# Shaping a minibinder against an archaeal SRP19

A tryptophan sits in a loop of the 19 kDa signal recognition particle protein from a Candidatus Bathyarchaeota archaeon, offering a broad aromatic face just beyond an arginine and a proline. The site around it combines hydrophobic strand residues with many lysines and arginines.

Target sequence: MADRVLKRPGKALIWPVNIDLTKTAGQGRKIRRELCVATPKLQEISRAAESLGLEYEVHKDASRPNSWWDKTGYIIVDKRHNSKRKILEMLASEIKRLRSA

The starting minibinder, 78 residues long: SARAEVKAELRRRMLERYEQGEEPAYFIMEVFNEAMDEAREEGNEEKIRAYQEIFAELDSEDEDPYANDLEAVLEKLQ

In silico complex, binder last:
């Protein structure tokens, strides 16, 4: 098959568990707990992406396969010049800021 | 085997979406979810486990292939 565009570098898929301080790395947390937030909700993550000016798309009611019972949803963001880890840190930090406002 | 069946089914669905013009970054996880939901409705625990294993392998990689690299995903599904 002639593949015209199979790879779209610059996007990351963000699950709430990726930045959840109540979860283990095995459960899906991907940054240090001190950088995470407790029980982040999908709406908080999308609001943070909006506040940071990131391009994003919300996918509600989807489950991370290892936790199929939990339909948390996810967002897909344009990383631009950042690593996924940096994006996760930015989102978690912004959620903390928004929760304190 | 359940793993081989799961790989073939994921591959088939993803190629269909691609041929329909859909953006890989947005359909890969949708395909996972749809296929897993069907396995759950069948009560097929072996397939559910196989989907989880394949996801875990992709999720351990640094660049989120299931969000931005259909070629890498399809290679995993061979």
């Amino acid at each position: 098959m002639a593949d015209r565009v199979l790879k779209r570098p610059g996007k990351a898929l963000i699950w709430p568990v990726n930045i959840d301080l109540t979860k283990t790395a095995g459960q899906g947390r991907k940054i240090r707990r001190e950088l995470c937030v407790a029980t982040p909700k999908l709406q908080e993550i999308s609001r943070a992406a909006e506040s940071l000016g990131l391009e994003y798309e919300v996918h509600k009611d989807a489950s991370r396969p290892n936790s199929w019972w939990d339909k948390t949803g996810y967002i897909i963001v344009d990383k631009r010049h950042n690593s996924k880890r940096k994006i996760l840190e930015m989102l978690a930090s912004e959620i903390k800021r928004l929760r304190s406002a | 085997s359940a793993r081989a069946e799961v790989k073939a089914e994921l591959r088939r669905r993803m190629l269909e979406r691609y041929e329909q013009g859909e953006e890989p970054a947005y359909f890969i996880m949708e395909v996972f979810n749809e296929a897993m939901d069907e396995a759950r409705e069948e009560g097929n625990e072996e397939k559910i486990r196989a989907y989880q294993e394949i996801f875990a392998e992709l999720d351990s990689e640094d660049e989120d292939p299931y969000a931005n690299d259909l070629e890498a995903v399809l290679e995993k599904l061979q």

The binder's second and third helices lay against the target loop carrying Arg64, Pro65 and Trp68, while an acidic binder loop ran past the target's Leu13 and several lysines. A script chose the mutations, and each design was compared with the baseline, the best design up to that point. All structures and effects here come from prediction, and none was confirmed by experiment.

## Asp59Leu/Glu63Asn

What Asp59Leu/Glu63Asn did to predicted binding was reduce it sharply. The binder's Asp59, on helix 3, had formed salt bridges with the target's Lys30 and Arg64, and Glu63, in the following loop, had paired with target Lys79. Leucine only grazed its neighbours, and asparagine found no lasting partner. Removing two acids from a basic surface was probably costly, though their shares cannot be separated.

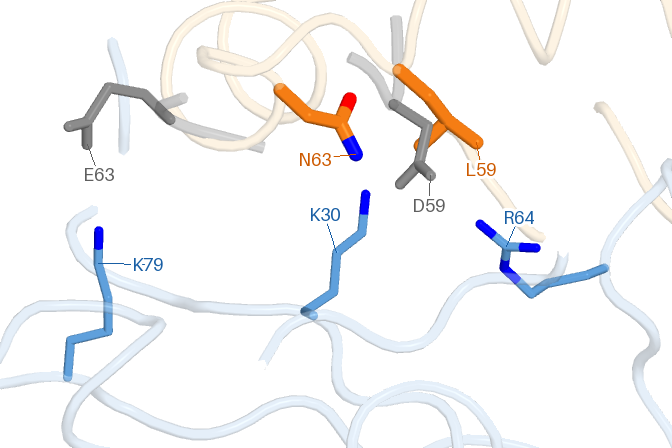
Asp59Leu/Glu63Asn near target Lys30, Arg64 and Lys79, with old side chains in gray, new ones in orange and target residues in blue. These views use one predicted model apiece and draw its polar contacts as dashes; the description keeps to bonds found in a majority of the models.

## Pro24Thr

With Pro24Thr, modelled binding held about level. The proline, on binder helix 2, had merely brushed the target's Val5 and Leu6. Threonine added a hydrogen bond to the Val5 backbone, but such a bond may gain little over bonding to water. The starting design remained the baseline.

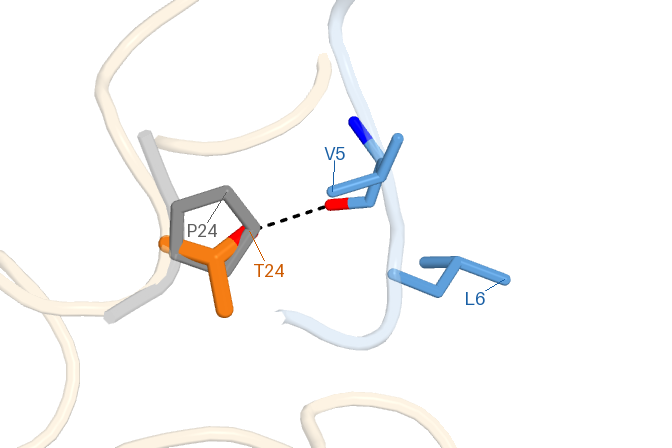
Pro24Thr beside target Val5 and Leu6.

## Asn33Asp/Arg40Lys

Asn33Asp/Arg40Lys was expected to lower affinity. Both positions lie on binder helix 2. Aspartate kept the asparagine's contact with target Ala62 and its hydrogen bond to the Ser63 backbone. Lysine still rested on target Trp68, without the arginine's close approach to the like-charged Lys71. These contacts do not explain the decline.

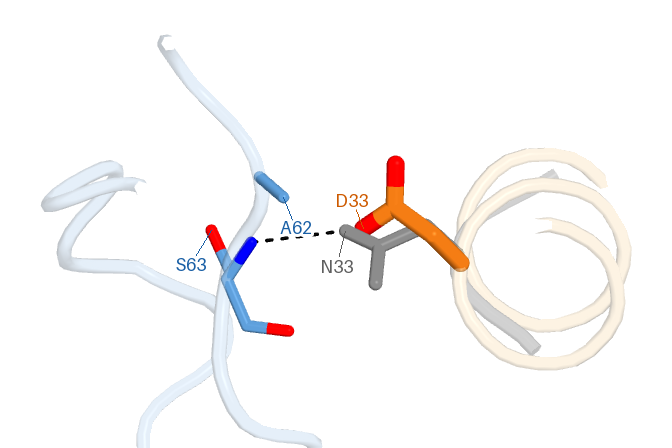
Asn33Asp with target Ala62 and Ser63.

## Lys47Leu

Judged against the baseline, Lys47Leu improved predicted binding. Neither residue at this helix 3 position touched the target consistently, so the effect was presumably indirect. Elsewhere, binder Phe32 settled onto target Pro65, Phe55 reached target Asn66, and Glu63 bonded to the backbone of target Lys84. Binder Asp64 lost a backbone bond to target Leu13, and Asp69 lost its salt bridge to target Lys7. This design became the baseline.

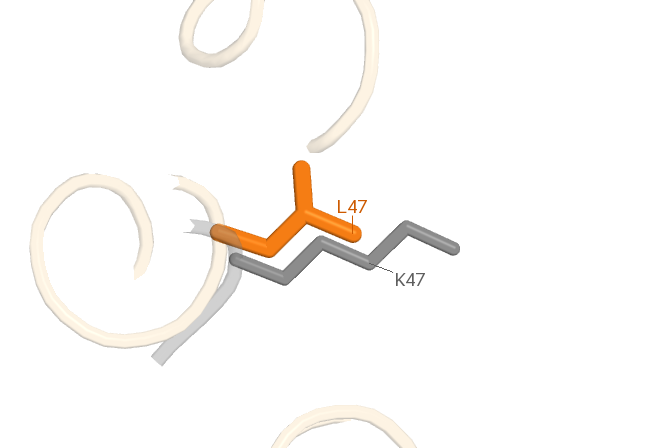
Lys47Leu, with no target residue close enough to be drawn.

## Arg40Lys

On its own, Arg40Lys reduced predicted binding. Lysine kept the positive charge and the contact with target Trp68, but the binder lost links from Phe55 to target Asn66, Asp64 to target Lys30, and Tyr66 to target Trp15. Arginine's flat guanidinium group can stack on an indole ring, and lysine's compact amine may be a poor substitute.

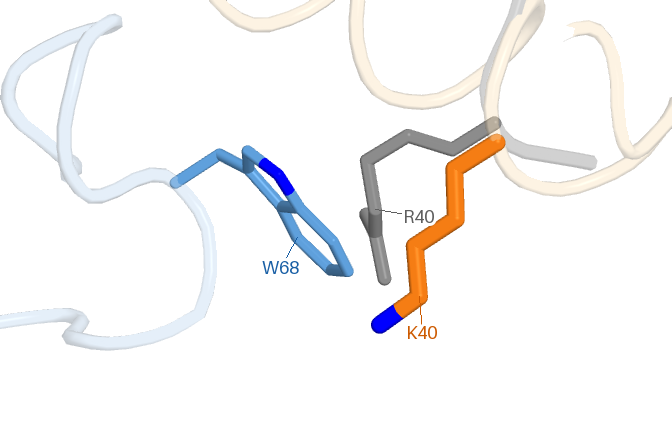
Arg40Lys against target Trp68.

## Arg40Met

For Arg40Met, computed binding worsened greatly. The model could no longer place the binder with confidence, so there were no new contacts to read. Methionine is long and flexible but has neither a charge nor a flat end, suggesting that the target's Trp68 favors more than a greasy chain.

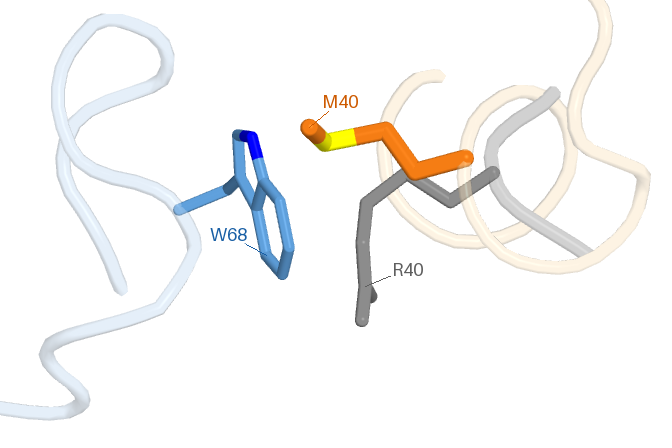
Arg40Met laid onto the baseline pose, beside target Trp68.

## Met29Ser/Arg40Phe

Affinity was expected to fall steeply with Met29Ser/Arg40Phe, and again no reliable pose emerged. The binder's Met29, on helix 2, had nestled among the target's Leu13, Trp15, Pro65 and Tyr74, a patch that small, polar serine is unlikely to fill. Phenylalanine simultaneously removed the charge beside target Trp68, so either mutation could have been responsible.

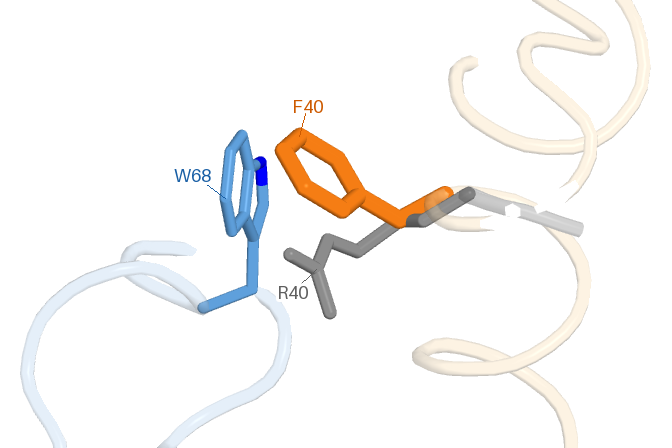
Arg40Phe laid onto the baseline pose, next to target Trp68.

## Arg40Tyr

Relative to the baseline, Arg40Tyr diminished modelled binding. Tyrosine did lie against target Trp68. In the binder's loop, however, Asp64 traded its salt bridge with target Lys30 for a backbone bond to Leu13, while Tyr66 and Ala67 lost contact with target Trp15 and Ala12, respectively. Taken together, the position 40 variants suggest that charge and flatness work best combined, as in arginine.

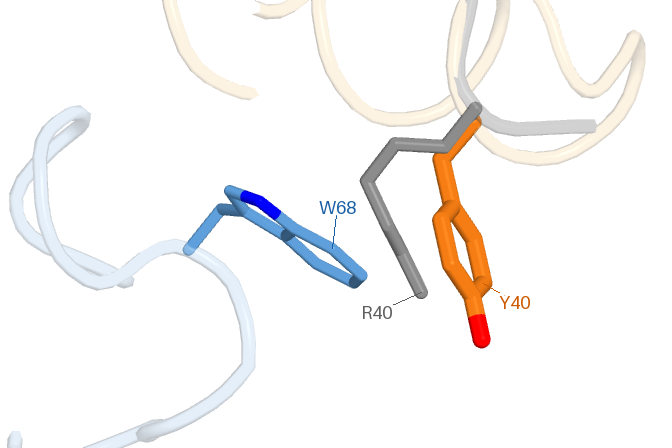
Arg40Tyr against target Trp68.

## Phe32Lys/Glu61Arg

The predicted effect of Phe32Lys/Glu61Arg was a large loss of binding, with no dependable pose. The binder's Phe32, on helix 2, had covered target Pro65, and the loop residue Glu61 had lightly touched target Lys30. Losing an aromatic ring against proline and bringing positive charge toward a lysine are both plausible causes.

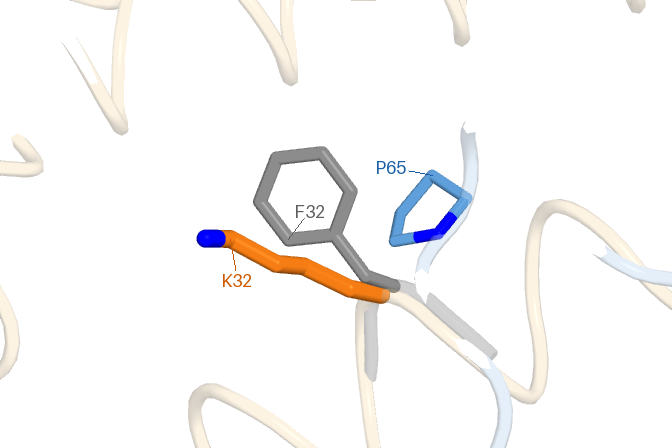
Phe32Lys laid onto the baseline pose, near target Pro65.

## Phe32Tyr/Glu63Leu

Under Phe32Tyr/Glu63Leu, computed binding worsened. Tyrosine preserved the contact with target Pro65, but leucine replaced none of the glutamate's interactions with target Lys79 and Lys84. The binder shifted, its Tyr26 leaving target His59 for Lys11. The lost acid is the more obvious suspect, although it was not tested alone.

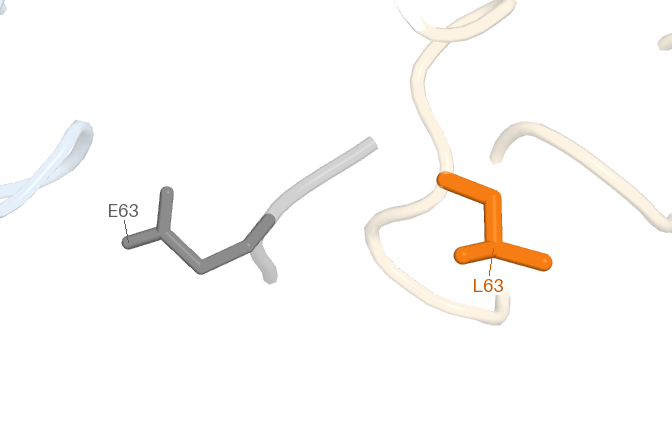
Glu63Leu with the old binder laid onto the new pose and no target residue close enough to be drawn.

## Glu61Asp/Asn68Trp

Glu61Asp/Asn68Trp was predicted to decrease affinity. The shorter acid at binder position 61 lost its light touch on target Lys30. Further along the loop, Asn68 had fitted against target Pro9 and Lys11, hydrogen bonding to the Lys11 backbone. The binder's new tryptophan leaned on target Arg8 and Pro9 without that bond, perhaps exchanging a precise polar fit for bulk.

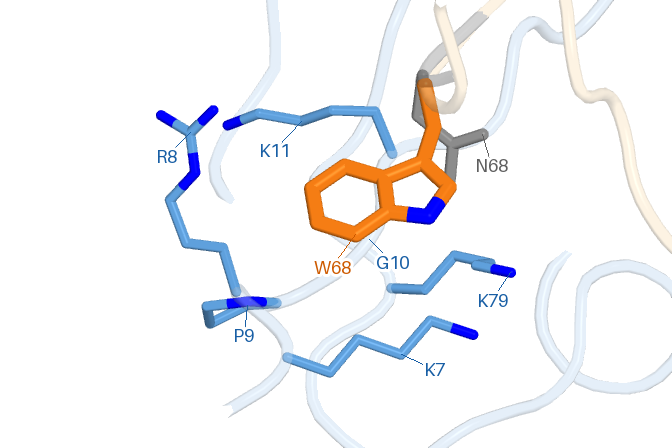
Asn68Trp beside the target's Lys7 to Lys11 stretch and Lys79.

## Ala67Phe

Compared with the baseline, Ala67Phe made essentially no difference to predicted binding. This binder loop alanine had touched target Ala12 and Leu13, whereas phenylalanine touched only Leu13. The neighbouring Tyr66 lost its contacts with target Leu13 and Trp15, so the new ring may simply have displaced other useful packing. Alanine stayed.

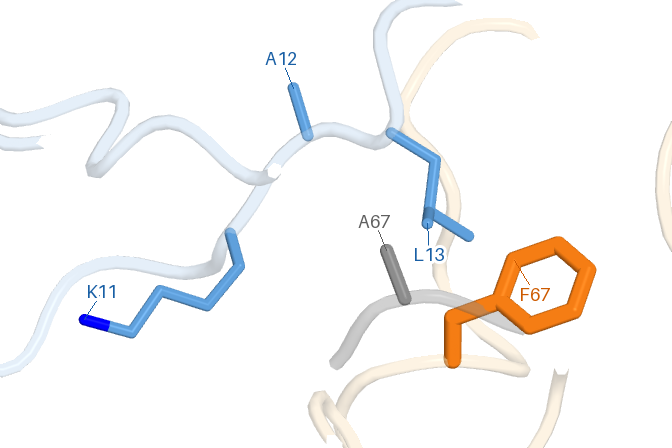
Ala67Phe near target Lys11, Ala12 and Leu13.

## Ala25Met/Asn68Glu

Ala25Met/Asn68Glu greatly reduced modelled binding. Methionine, on binder helix 2, pressed against target Lys11 and Ile76, which alanine had scarcely reached. Glutamate gave up the asparagine's hold on target Pro9 and Lys11, instead engaging Arg8 and forming a salt bridge with Lys79. Meanwhile, binder Met29 slipped off target Leu13 and Pro65. The longer side chains may have won their new contacts at the expense of central packing.

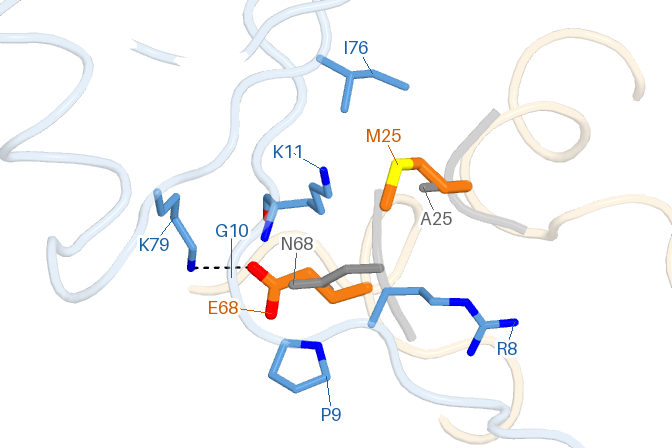
Ala25Met/Asn68Glu among target Arg8, Pro9, Lys11, Ile76 and Lys79.

## Arg40Lys/Phe55Tyr

With Arg40Lys/Phe55Tyr, computed binding fell far below the baseline. Lysine stayed on target Trp68 but sat close to the like-charged Lys71. On helix 3, tyrosine added hydrogen bonds to target Trp15 and Arg64 while losing the phenylalanine's contact with Asn66, and binder Phe32 came away from target Pro65. Since Arg40Lys alone had scored less badly, the added hydroxyl probably deepened the loss despite its new bonds.

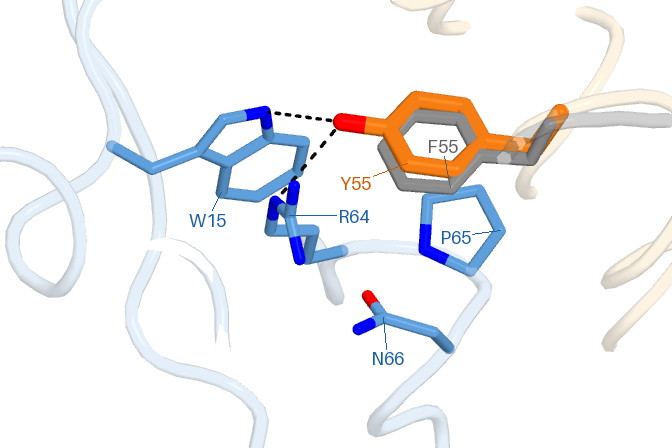
Phe55Tyr with target Trp15, Arg64, Pro65 and Asn66.

## Asp37Lys

Asp37Lys was expected to increase affinity. This helix 2 aspartate had paired with target Lys71 in the starting design, but it had no stable partner in the current baseline, and neither did the lysine replacing it. The contacts leave the gain unexplained. Lys37 joined Leu47 in the new baseline.

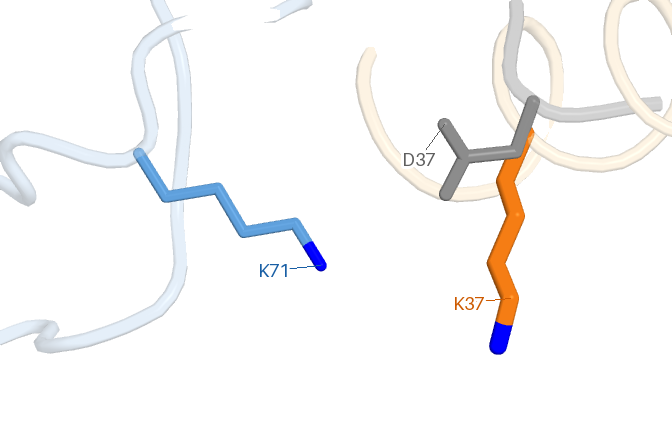
Asp37Lys near target Lys71.

## Arg13Lys/Glu30Pro

Set against that baseline, Arg13Lys/Glu30Pro improved predicted binding. Position 13, on binder helix 1, made no regular target contact before or after. On helix 2, Glu30 had skimmed target His59 and Tyr74, and proline skimmed only Tyr74. Elsewhere, binder Tyr18 reached target Met1, and Glu61 gained a backbone hydrogen bond to target Lys30. Proline might have adjusted the helix, but neither mutation was isolated. Both were carried forward.

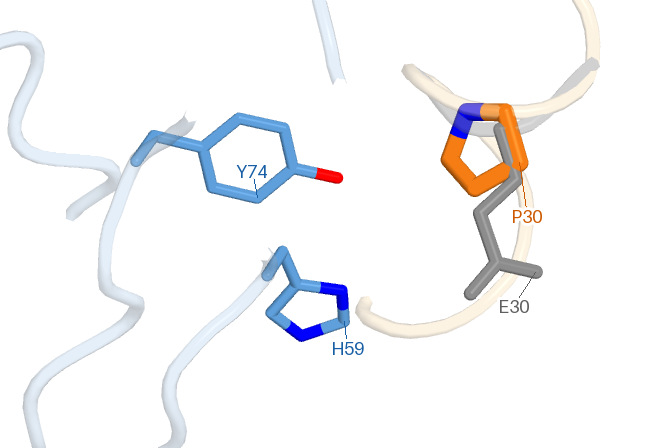
Glu30Pro beside target His59 and Tyr74.

## Tyr66Phe/Asn68Asp

What Tyr66Phe/Asn68Asp did to modelled binding was improve it. In the binder's loop, phenylalanine stayed on target Leu13 and gave up the tyrosine's hydrogen bond to Trp15. Asn68 had by now been bonding to the backbone of target Arg8. Aspartate instead bonded to the Gly10 and Lys11 backbone and rested against Pro9 and Lys11, while binder Asp69 also reached Pro9. A short carboxylate plausibly suits backbone amides in a basic neighbourhood, though the credit belongs to the pair. Both mutations were kept.

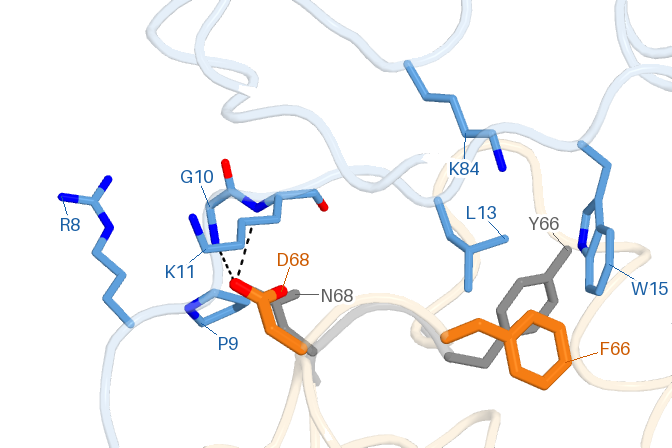
Tyr66Phe/Asn68Asp with the target's Arg8 to Lys11 stretch, Leu13, Trp15 and Lys84.

## The final design

The best design combined Arg13Lys, Glu30Pro, Asp37Lys, Lys47Leu, Tyr66Phe and Asn68Asp. It was predicted to bind far better than the start, with a confidently modelled interface.

Its sequence: SARAEVKAELRRKMLERYEQGEEPAYFIMPVFNEAMKEAREEGNEELIRAYQEIFAELDSEDEDPFADDLEAVLEKLQ

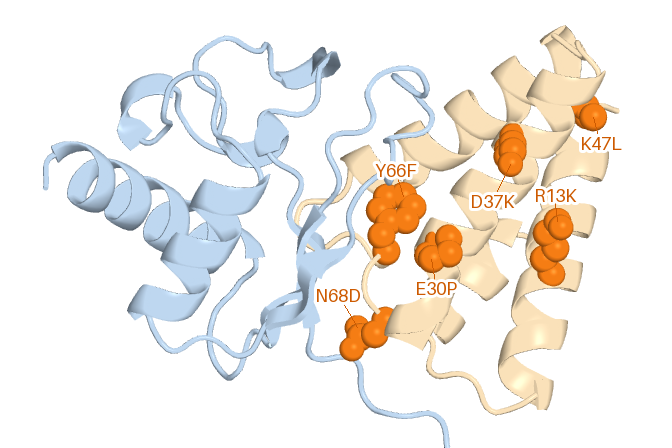
The final complex, with the target in pale blue, the binder in pale orange and side chains that differ from the start as orange spheres.

## What this target wants

The predictions favor a hydrophobic centre: binder Met29 against target Leu13, Trp15 and Tyr74, Phe32, Met36 and Phe55 around target Pro65, and Phe66 and Ala67 on target Leu13. The best-supported single preference is arginine at binder position 40, facing target Trp68, where lysine, methionine and tyrosine each scored worse.

Around that centre, they favor acids facing the target's basic residues. Binder Asp59 paired with target Lys30 and Arg64, Asp62 with Arg85, Glu63 with Lys79, and Asp64 with Lys30 and Lys84. Binder position 68 appears to suit a short polar residue that can bond to the target backbone at Gly10 and Lys11.

Designs fared worse when they stripped those acids, put small or charged residues into the hydrophobic centre, or lengthened position 68, although that evidence comes from paired mutations. Extra hydrogen bonds did not reliably raise predicted affinity. Positions with little or no direct contact, such as binder residues 37 and 47, are worth exploring once the main anchors are in place.